Fitting a nanobody to a helical face of an IrrE-like protein

The chemical problem at this site was to cover a helix studded with aliphatic and aromatic side chains while accommodating the polar strand and loops beside it. The surface belonged to an IrrE N-terminal-like domain-containing protein from Oscillospiraceae, and the binder was a nanobody of 114 residues. Nothing was measured in a lab: structures and outcomes alike were computed predictions.

The target sequence: MDATSLLVELYCQAYADGISVFSRYPVGELGAATIEMNGRYAVFIDDEQFGTAADELCALAHECGHVHTGATHAVASPYDLIERHEYRADRWAIHQLLPPERLQKALGSGGECWQLAEELGLPQHFICKAIDLYRAEGRLQ

The starting nanobody: QVQLVESGGGLVQAGGSLRLSCAASGSLSNIKEMGWYRQAPGKQRELVAAIVKGGPLVYADSVKGRFTLSRDNAKNTVYLQMNSLKPEDTAVYYCNVLMTPEYWGQGTQVTVSS

Predicted complex (target, then binder):
């Protein structure tokens, strides 16, 4: 259940899903990117830009979200299309790493995002996004 | 069908280095991941480093920057180069191959003295 083990599992799942993952690949300030070519998907991830396994895990899940939702961008995509694609990728990543029942259970012990992040072993910003998402979906109190 | 032989453990002073190796033999198709776990006395076994099919490398946060995992495909051997060792790295280190069924080495003791 720790982020390091989840990261190995997610890399394994990406391979099983036919996603080519190129790790230790410099992609500039993006840190990670997803490219579609001829119906196949490649994910590039510069693992040195992430300070922890938890940060890398969330970045990888986000990129896998682009593959699984088909929400990729062309360079000239309109801003509001890009925003919707990023939302769909985040939604997929949140459902993958933090199912609503797992978050609801942690909320039952109480606490703020930073306390939940410590308990769940995920970055605080990811937890906050997940709470906002699931409340908007009616999955939480 | 798969046998794993670990070597390279031992006693070392803090700040020192060791190189562990794990030689695999048998049918090695369908490997999902190869790597190293460790278990200190009274603690749960934890992932140290793994290489996933397709090439990604994963390190535990506590060893990132100090340990380097590599693989020699010609010899079916993975290596863990452990630098800047700390007493907290003292554990039994196990080679692991994730496939069906999963395989584990017998373990090699690493002891880091202060």
């Amino acid at each position: 259940m720790d982020a390091t083990s989840l990261l190995v599992e997610l890399y394994c799942q990406a391979y099983a899903d036919g996603i080519s993952v190129f790790s230790r690949y410099p992609v500039g300030e993006l840190g990670a990117a997803t490219i579609e070519m001829n119906g196949r998907y490649a994910v590039f991830i510069d693992d040195e830009q992430f300070g922890t396994a938890a940060d890398e895990l969330c970045a990888l899940a986000h990129e896998c979200g682009h593959v699984h939702t088909g929400a990729t961008h062309a360079v000239a995509s309109p801003y509001d299309l890009i925003e919707r694609h990023e939302y769909r990728a985040d939604r997929w990543a949140i459902h993958q790493l933090l199912p609503p029942e797992r978050l609801q259970k942690a909320l039952g012990s109480g606490g703020e995002c930073w306390q939940l992040a410590e308990e769940l072993g995920l970055p605080q910003h990811f937890i906050c996004k997940a709470i906002d998402l699931y409340r908007a979906e009616g999955r939480l109190q | 069908q798969v046998q794993l032989v670990e070597s390279g453990g031992g006693l070392v002073q803090a700040g020192g280095s060791l190189r562990l190796s794990c030689a695999a033999s048998g049918s090695l198709s369908n490997i999902k991941e190869m790597g190293w776990y460790r278990q200190a006395p009274g603690k749960q076994r934890e992932l140290v480093a793994a290489i996933v099919k397709g090439g990604p490398l994963v390190y535990a946060d506590s060893v990132k920057g100090r340990f380097t995992l590599s693989r020699d495909n010609a010899k079916n051997t993975v290596y863990l180069q452990m630098n800047s060792l700390k007493p907290e790295d003292t554990a039994v280190y196990y080679c692991n191959v994730l496939m069906t069924p999963e395989y584990w080495g017998q373990g090699t003791q690493v002891t880091v003295s202060s």

Numbering ran sequentially along each chain, following no antibody scheme. In the starting model, our first working design, the nanobody's CDR2 lay against target L7, V8, Y11, C12 and Y15. From the framework, L47 met target T4 and V8, while D61 and K64 hydrogen-bonded to the target backbone at A53 and F50, respectively. All mutations were in the nanobody.

1. We began with G54Q/P56A in CDR2, where G54 had grazed target Y15 and P56 had rested on target Y11. Applied to the working design, the pair was predicted to strongly disfavor binding and was dropped. No reliable pose emerged. Replacing glycine and proline together may have altered the loop's shape in this particular sequence, but neither mutation was tested alone.

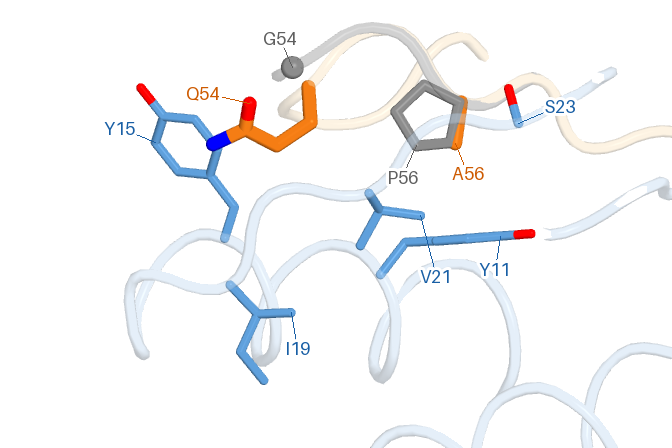
G54Q/P56A overlaid on the earlier pose near target Y11 and Y15, with old side chains gray, new ones orange and target residues blue. The close-ups each come from a single predicted structure, whose polar contacts are dashed; a bond that most other predictions lack is treated as absent in the text.

2. V52P/G54A replaced a valine lying against target Y11 and C12, and the glycine beside target Y15. Introducing them gave a steep decline in predicted binding, and the binder could not be placed with confidence. Proline removes a backbone hydrogen-bond donor and alanine restricts a turn more than glycine does, so either might have distorted CDR2.

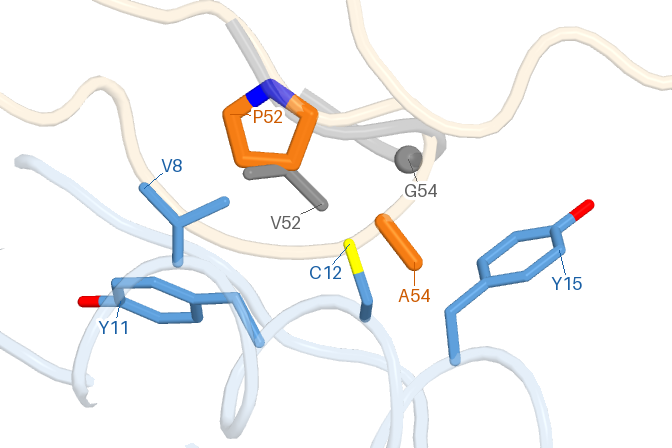
V52P/G54A on the earlier pose, with target V8, Y11, C12 and Y15.

3. E33D/G55W shortened a CDR1 acid that contacted target V8 and enlarged a glycine that brushed target S23. The binder carrying them badly underperformed the working design in predicted binding. There was no trustworthy pose to inspect, although a bulky indole could plausibly have crowded a turn built around glycine.

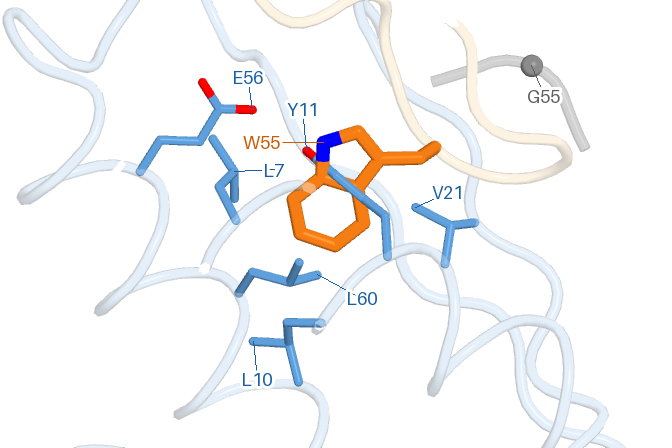
G55W on the earlier pose, with target L7, Y11 and V21.

4. Next came P56I/E102Q, changing the proline on target Y11 and a CDR3 glutamate with no lasting target contact. The prediction: a far worse binder. Its placement was uncertain. Branched isoleucine may have fitted poorly against the tyrosine ring, though an effect of the lost charge could not be excluded.

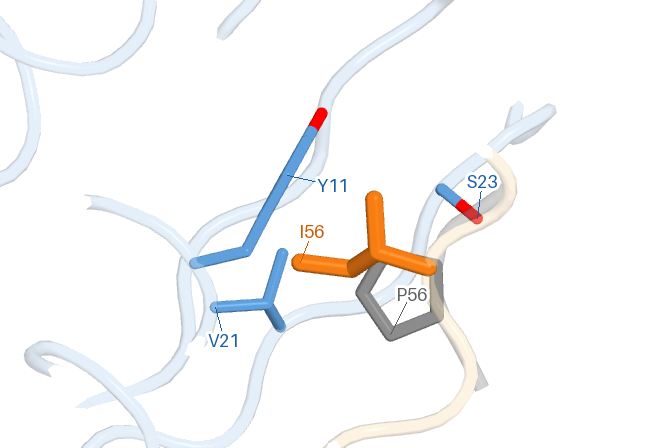
P56I on the earlier pose, with target Y11, V21 and S23.

5. V52E/G54I/G55R/Y59M rewrote much of CDR2. V52 had covered target Y11 and C12, while G54, G55 and Y59 had skimmed target Y15, S23 and T4, respectively. As a variant of the working design, this was a much weaker predicted binder, with no settled pose. A carboxylate on a nonpolar patch pays to shed its water, making that one possible cause among several.

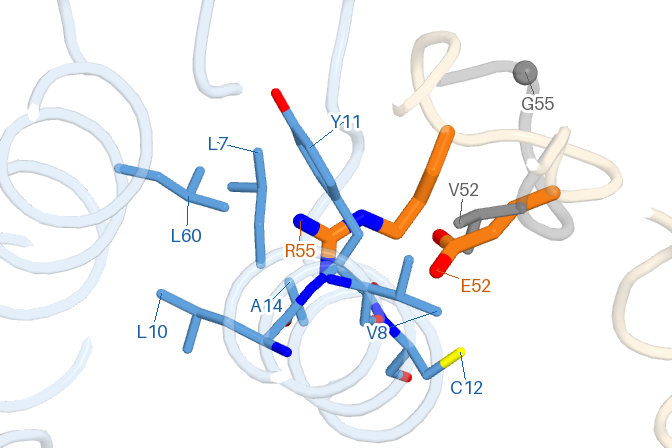
V52E/G55R on the earlier pose, with target V8, Y11 and C12.

6. G54R/P56E put charges in place of the glycine near target Y15 and the proline against target Y11. Against the target, this mutant was predicted to perform far worse than the working design. No dependable complex was found. Glutamate was perhaps a poor substitute for a compact hydrocarbon surface beside an aromatic ring.

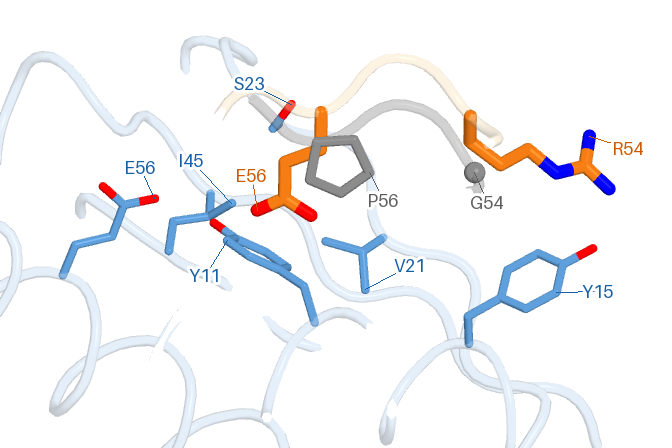
G54R/P56E on the earlier pose, with target Y11, Y15 and S23.

7. G54Y/V58L again changed the glycine by target Y15, along with a valine nestled among target L7, V8 and Y11. Applied to the working design, still the original sequence, they heavily disfavored modelled binding. The pose was unresolved. Leucine kept the hydrophobic character but changed reach and branching, so shape may have mattered there, as may tyrosine's bulk in the turn.

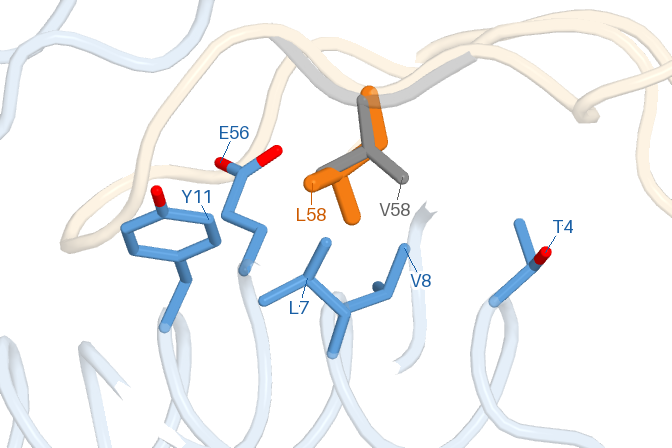
V58L on the earlier pose, with target L7, V8 and Y11.

8. K53P/P56A moved the proline within CDR2, where K53 had leaned on target Y15 and P56 on target Y11. Introducing the pair brought an improvement in predicted binding, and this became the working design. P53 met both C12 and Y15 of the target, and A56 retained Y11. Binder L98 and M99 gained target V8 and C12, respectively, while V52 released C12. Since P56A had also appeared in the first mutant, its partner mattered; proline at 53 may have braced the loop against the helix.

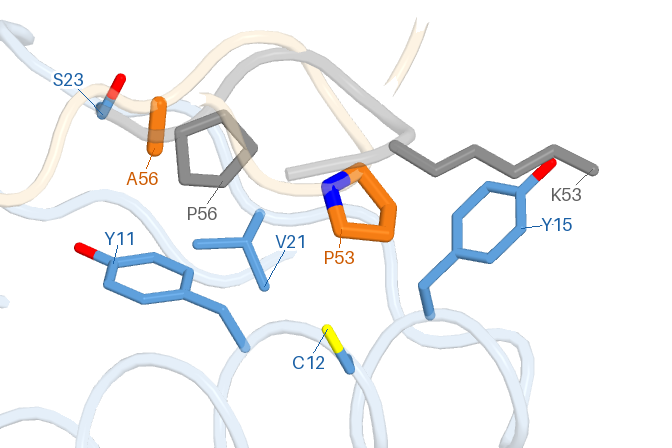
K53P/P56A with target Y11, C12 and Y15.

9. N30G/E33S/G54Q/P101G spanned all three CDRs, at positions that by then had no persistent target contact. The binder carrying them outperformed the working design in predicted binding and replaced it. Q54 lay against target Y15 and S20 and hydrogen-bonded to the backbone of I19 and V21. S33 grazed target C12, neither glycine engaged, and the L98 and M99 contacts disappeared. Glutamine's amide both donates and accepts hydrogen bonds, which suits exposed backbone. That was a likely contribution, though not isolated, and the first mutant suggested that it depended on the surrounding sequence.

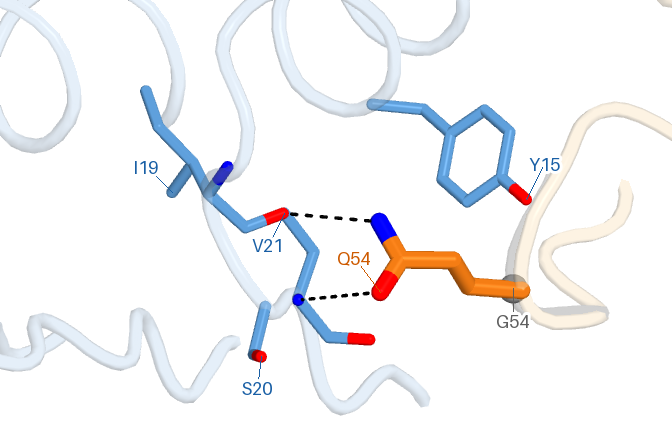
G54Q with target Y15, I19, S20 and V21.

10. I31F/M99G changed a residue each in CDR1 and CDR3, neither in steady contact with the target. The computed result: a better binder, which we carried forward. The new residues also stayed off the target, but framework K64 gained a hydrogen bond to the backbone of target D47. Direct contacts did not explain the gain, which may have reflected a subtle repositioning.

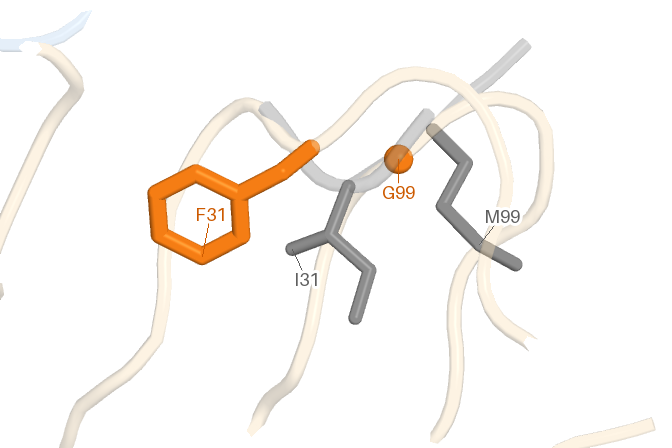
I31F/M99G, with no target residue near enough to draw.

11. S33W/A50L enlarged two small residues, each then in glancing contact with target V8. As a variant of the working design, this was expected to be a much weaker binder and was set aside. No convincing pose remained. The added bulk may have held the helix away from the nanobody's face.

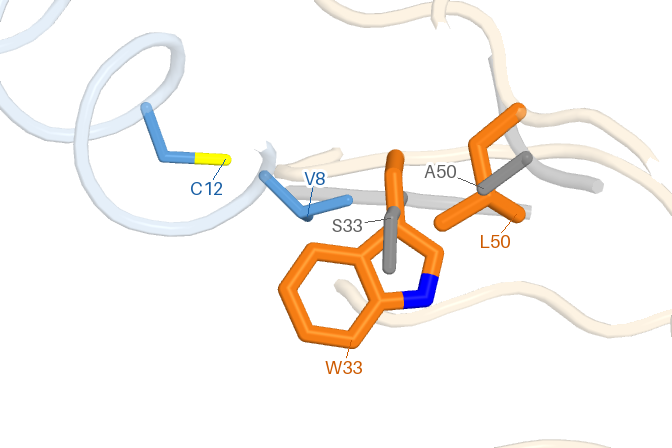
S33W/A50L with target V8 and C12.

12. G30N/Q54G restored two original residues. G30 had no regular partner, whereas Q54 engaged target Y15, I19, S20 and V21. Against the target, the mutant performed far worse than the working design in the prediction. G54 held none of those contacts. Binder G55 and L57 also lost target R24, and K64 lost D47, although L47 gained target V8. This supported the inference that glutamine anchored this edge of the interface, with the caveat that position 30 changed too.

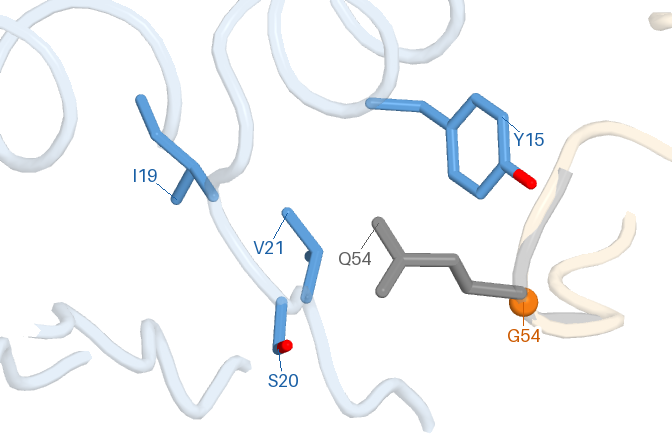
Q54G with target Y15, I19, S20 and V21.

13. V52N/A56V altered the valine on target V8 and Y11 and the alanine on target Y11. Applied to the working design, the pair sharply disfavored predicted binding. The nanobody adopted a different pose, with N52 on target V8 and V56 on target T4 and S5. Both had left Y11, perhaps because a polar amide and a branched side chain could not reproduce the close fit around that ring.

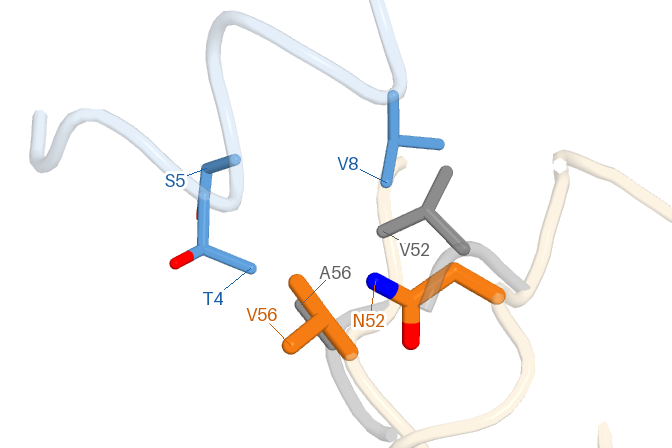
V52N/A56V with target T4, S5 and V8, the old binder overlaid on the new pose.

14. K32I/V58Y replaced the lysine lying along target C12 and the valine among target L7, V8 and Y11. Introducing them produced a large decline in expected binding. No pose could be trusted. Tyrosine was plausibly too large for the valine's niche, although losing the long, flexible lysine might also have hurt.

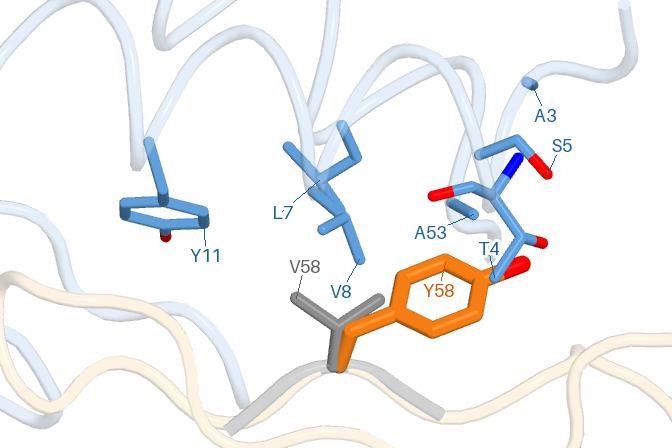
V58Y on the earlier pose, with target T4, L7, V8 and Y11.

15. In S33A/G55L/L57K/V58E, the old serine had brushed target V8, and V58 had covered target L7, V8 and Y11. Target R24 had hydrogen-bonded to the G55 backbone and rested against L57. The binder carrying these mutations fell far short of the working design in predicted binding and had no clear placement. Burying glutamate, or bringing lysine beside arginine, could each have been costly.

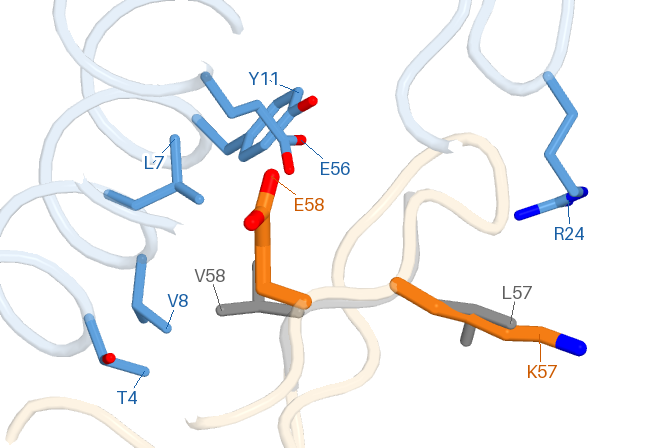
L57K/V58E on the earlier pose, with target L7, V8, Y11 and R24.

16. K32R/L57T kept the positive charge of the residue on target C12 and shortened the one against target R24. The modelled outcome: a much worse binder, without a credible pose. Threonine may have offered too little hydrocarbon to cover the target arginine's side chain, but the broader head of R32 was another candidate.

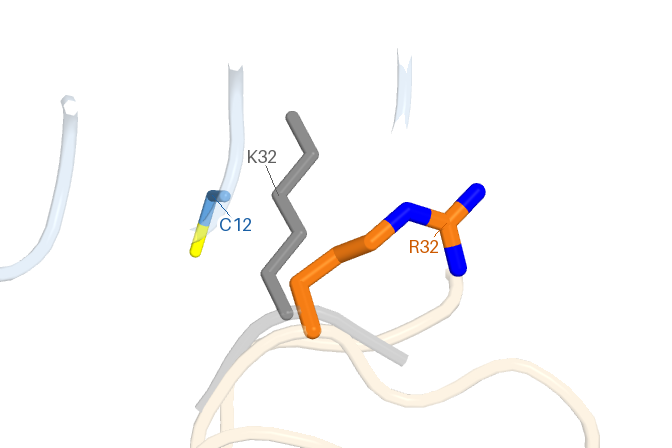
K32R on the earlier pose, with target C12.

17. P53E/A56L exchanged the proline on target C12 and Y15 and the alanine on target Y11. As a variant of the working design, it was a weaker predicted binder and was not kept. E53 retained only Y15, while L56 reached Y11 and S23. Binder L47 gained target S5 and V8, and V52 traded V8 for Y15, but Q54 lost S20 and its hydrogen bond to I19. A looser, bulkier loop may have drawn the glutamine out of position.

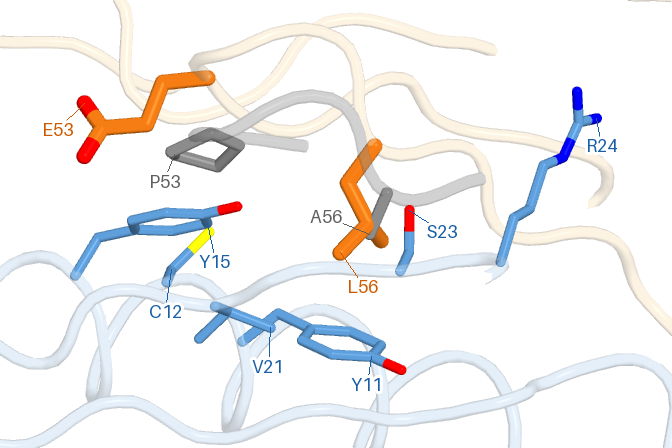
P53E/A56L with target Y11, C12, Y15 and S23.

18. V52T/P53M/V58G/Y59F changed three residues that together covered target L7, V8, Y11, C12 and Y15, plus a tyrosine skimming target T4 and A53. Against the target, this mutant was computed to perform far worse than the working design. In an altered pose, M53 met target R24, the F59 backbone hydrogen-bonded to target D2 and S5, and T52 and G58 made only faint contacts. Removing so much fitted nonpolar surface probably loosened the hold on the helix.

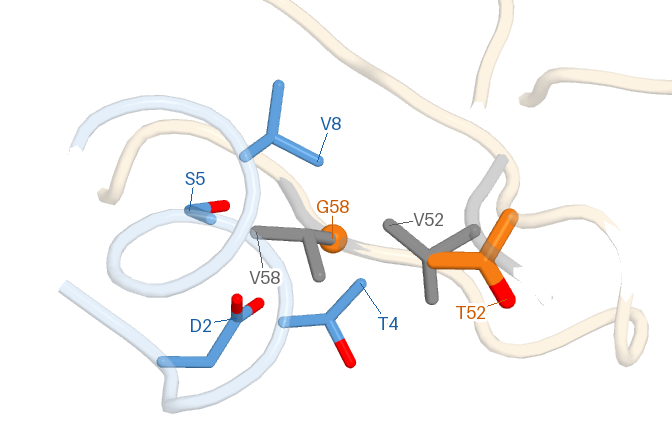
V52T/V58G with target D2, T4, S5 and V8, the old binder overlaid on the new pose.

The best design overall was therefore the tenth mutant, carrying N30G/I31F/E33S/K53P/G54Q/P56A/M99G/P101G. It had a confidently modelled interface and was predicted to bind far better than the start.

Its sequence: QVQLVESGGGLVQAGGSLRLSCAASGSLSGFKSMGWYRQAPGKQRELVAAIVPQGALVYADSVKGRFTLSRDNAKNTVYLQMNSLKPEDTAVYYCNVLGTGEYWGQGTQVTVSS

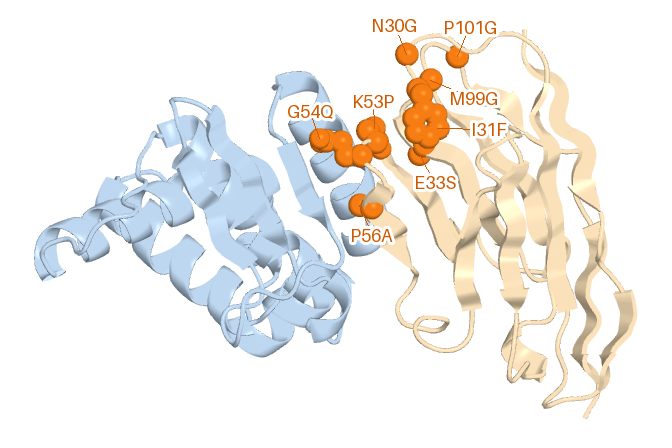
The final complex, with the target pale blue, the binder pale orange and side chains that differ from the start as orange spheres.

So what did this target want? The predictions favored a compact, nonpolar CDR2 against its helix: V52 on target V8 and Y11, P53 on C12 and Y15, a small A56 on Y11, and V58 among L7, V8 and Y11. Within that setting, they favored a glutamine at 54 to pair with the target backbone at I19 and V21, and a glycine at 55 and leucine at 57 beside target R24. Binder K32 and L47 added packing, and D61 and K64 added hydrogen bonds to the target backbone, although those three framework residues were never varied.

The predictions disfavored mutants with polar or charged replacements at 52, a different size or charge at 58, shorter or positive residues at 57, or added bulk at 33, 50, 55 and 56. Because mutations always came in groups, these preferences remained inferences, and they applied best to the loop as a whole.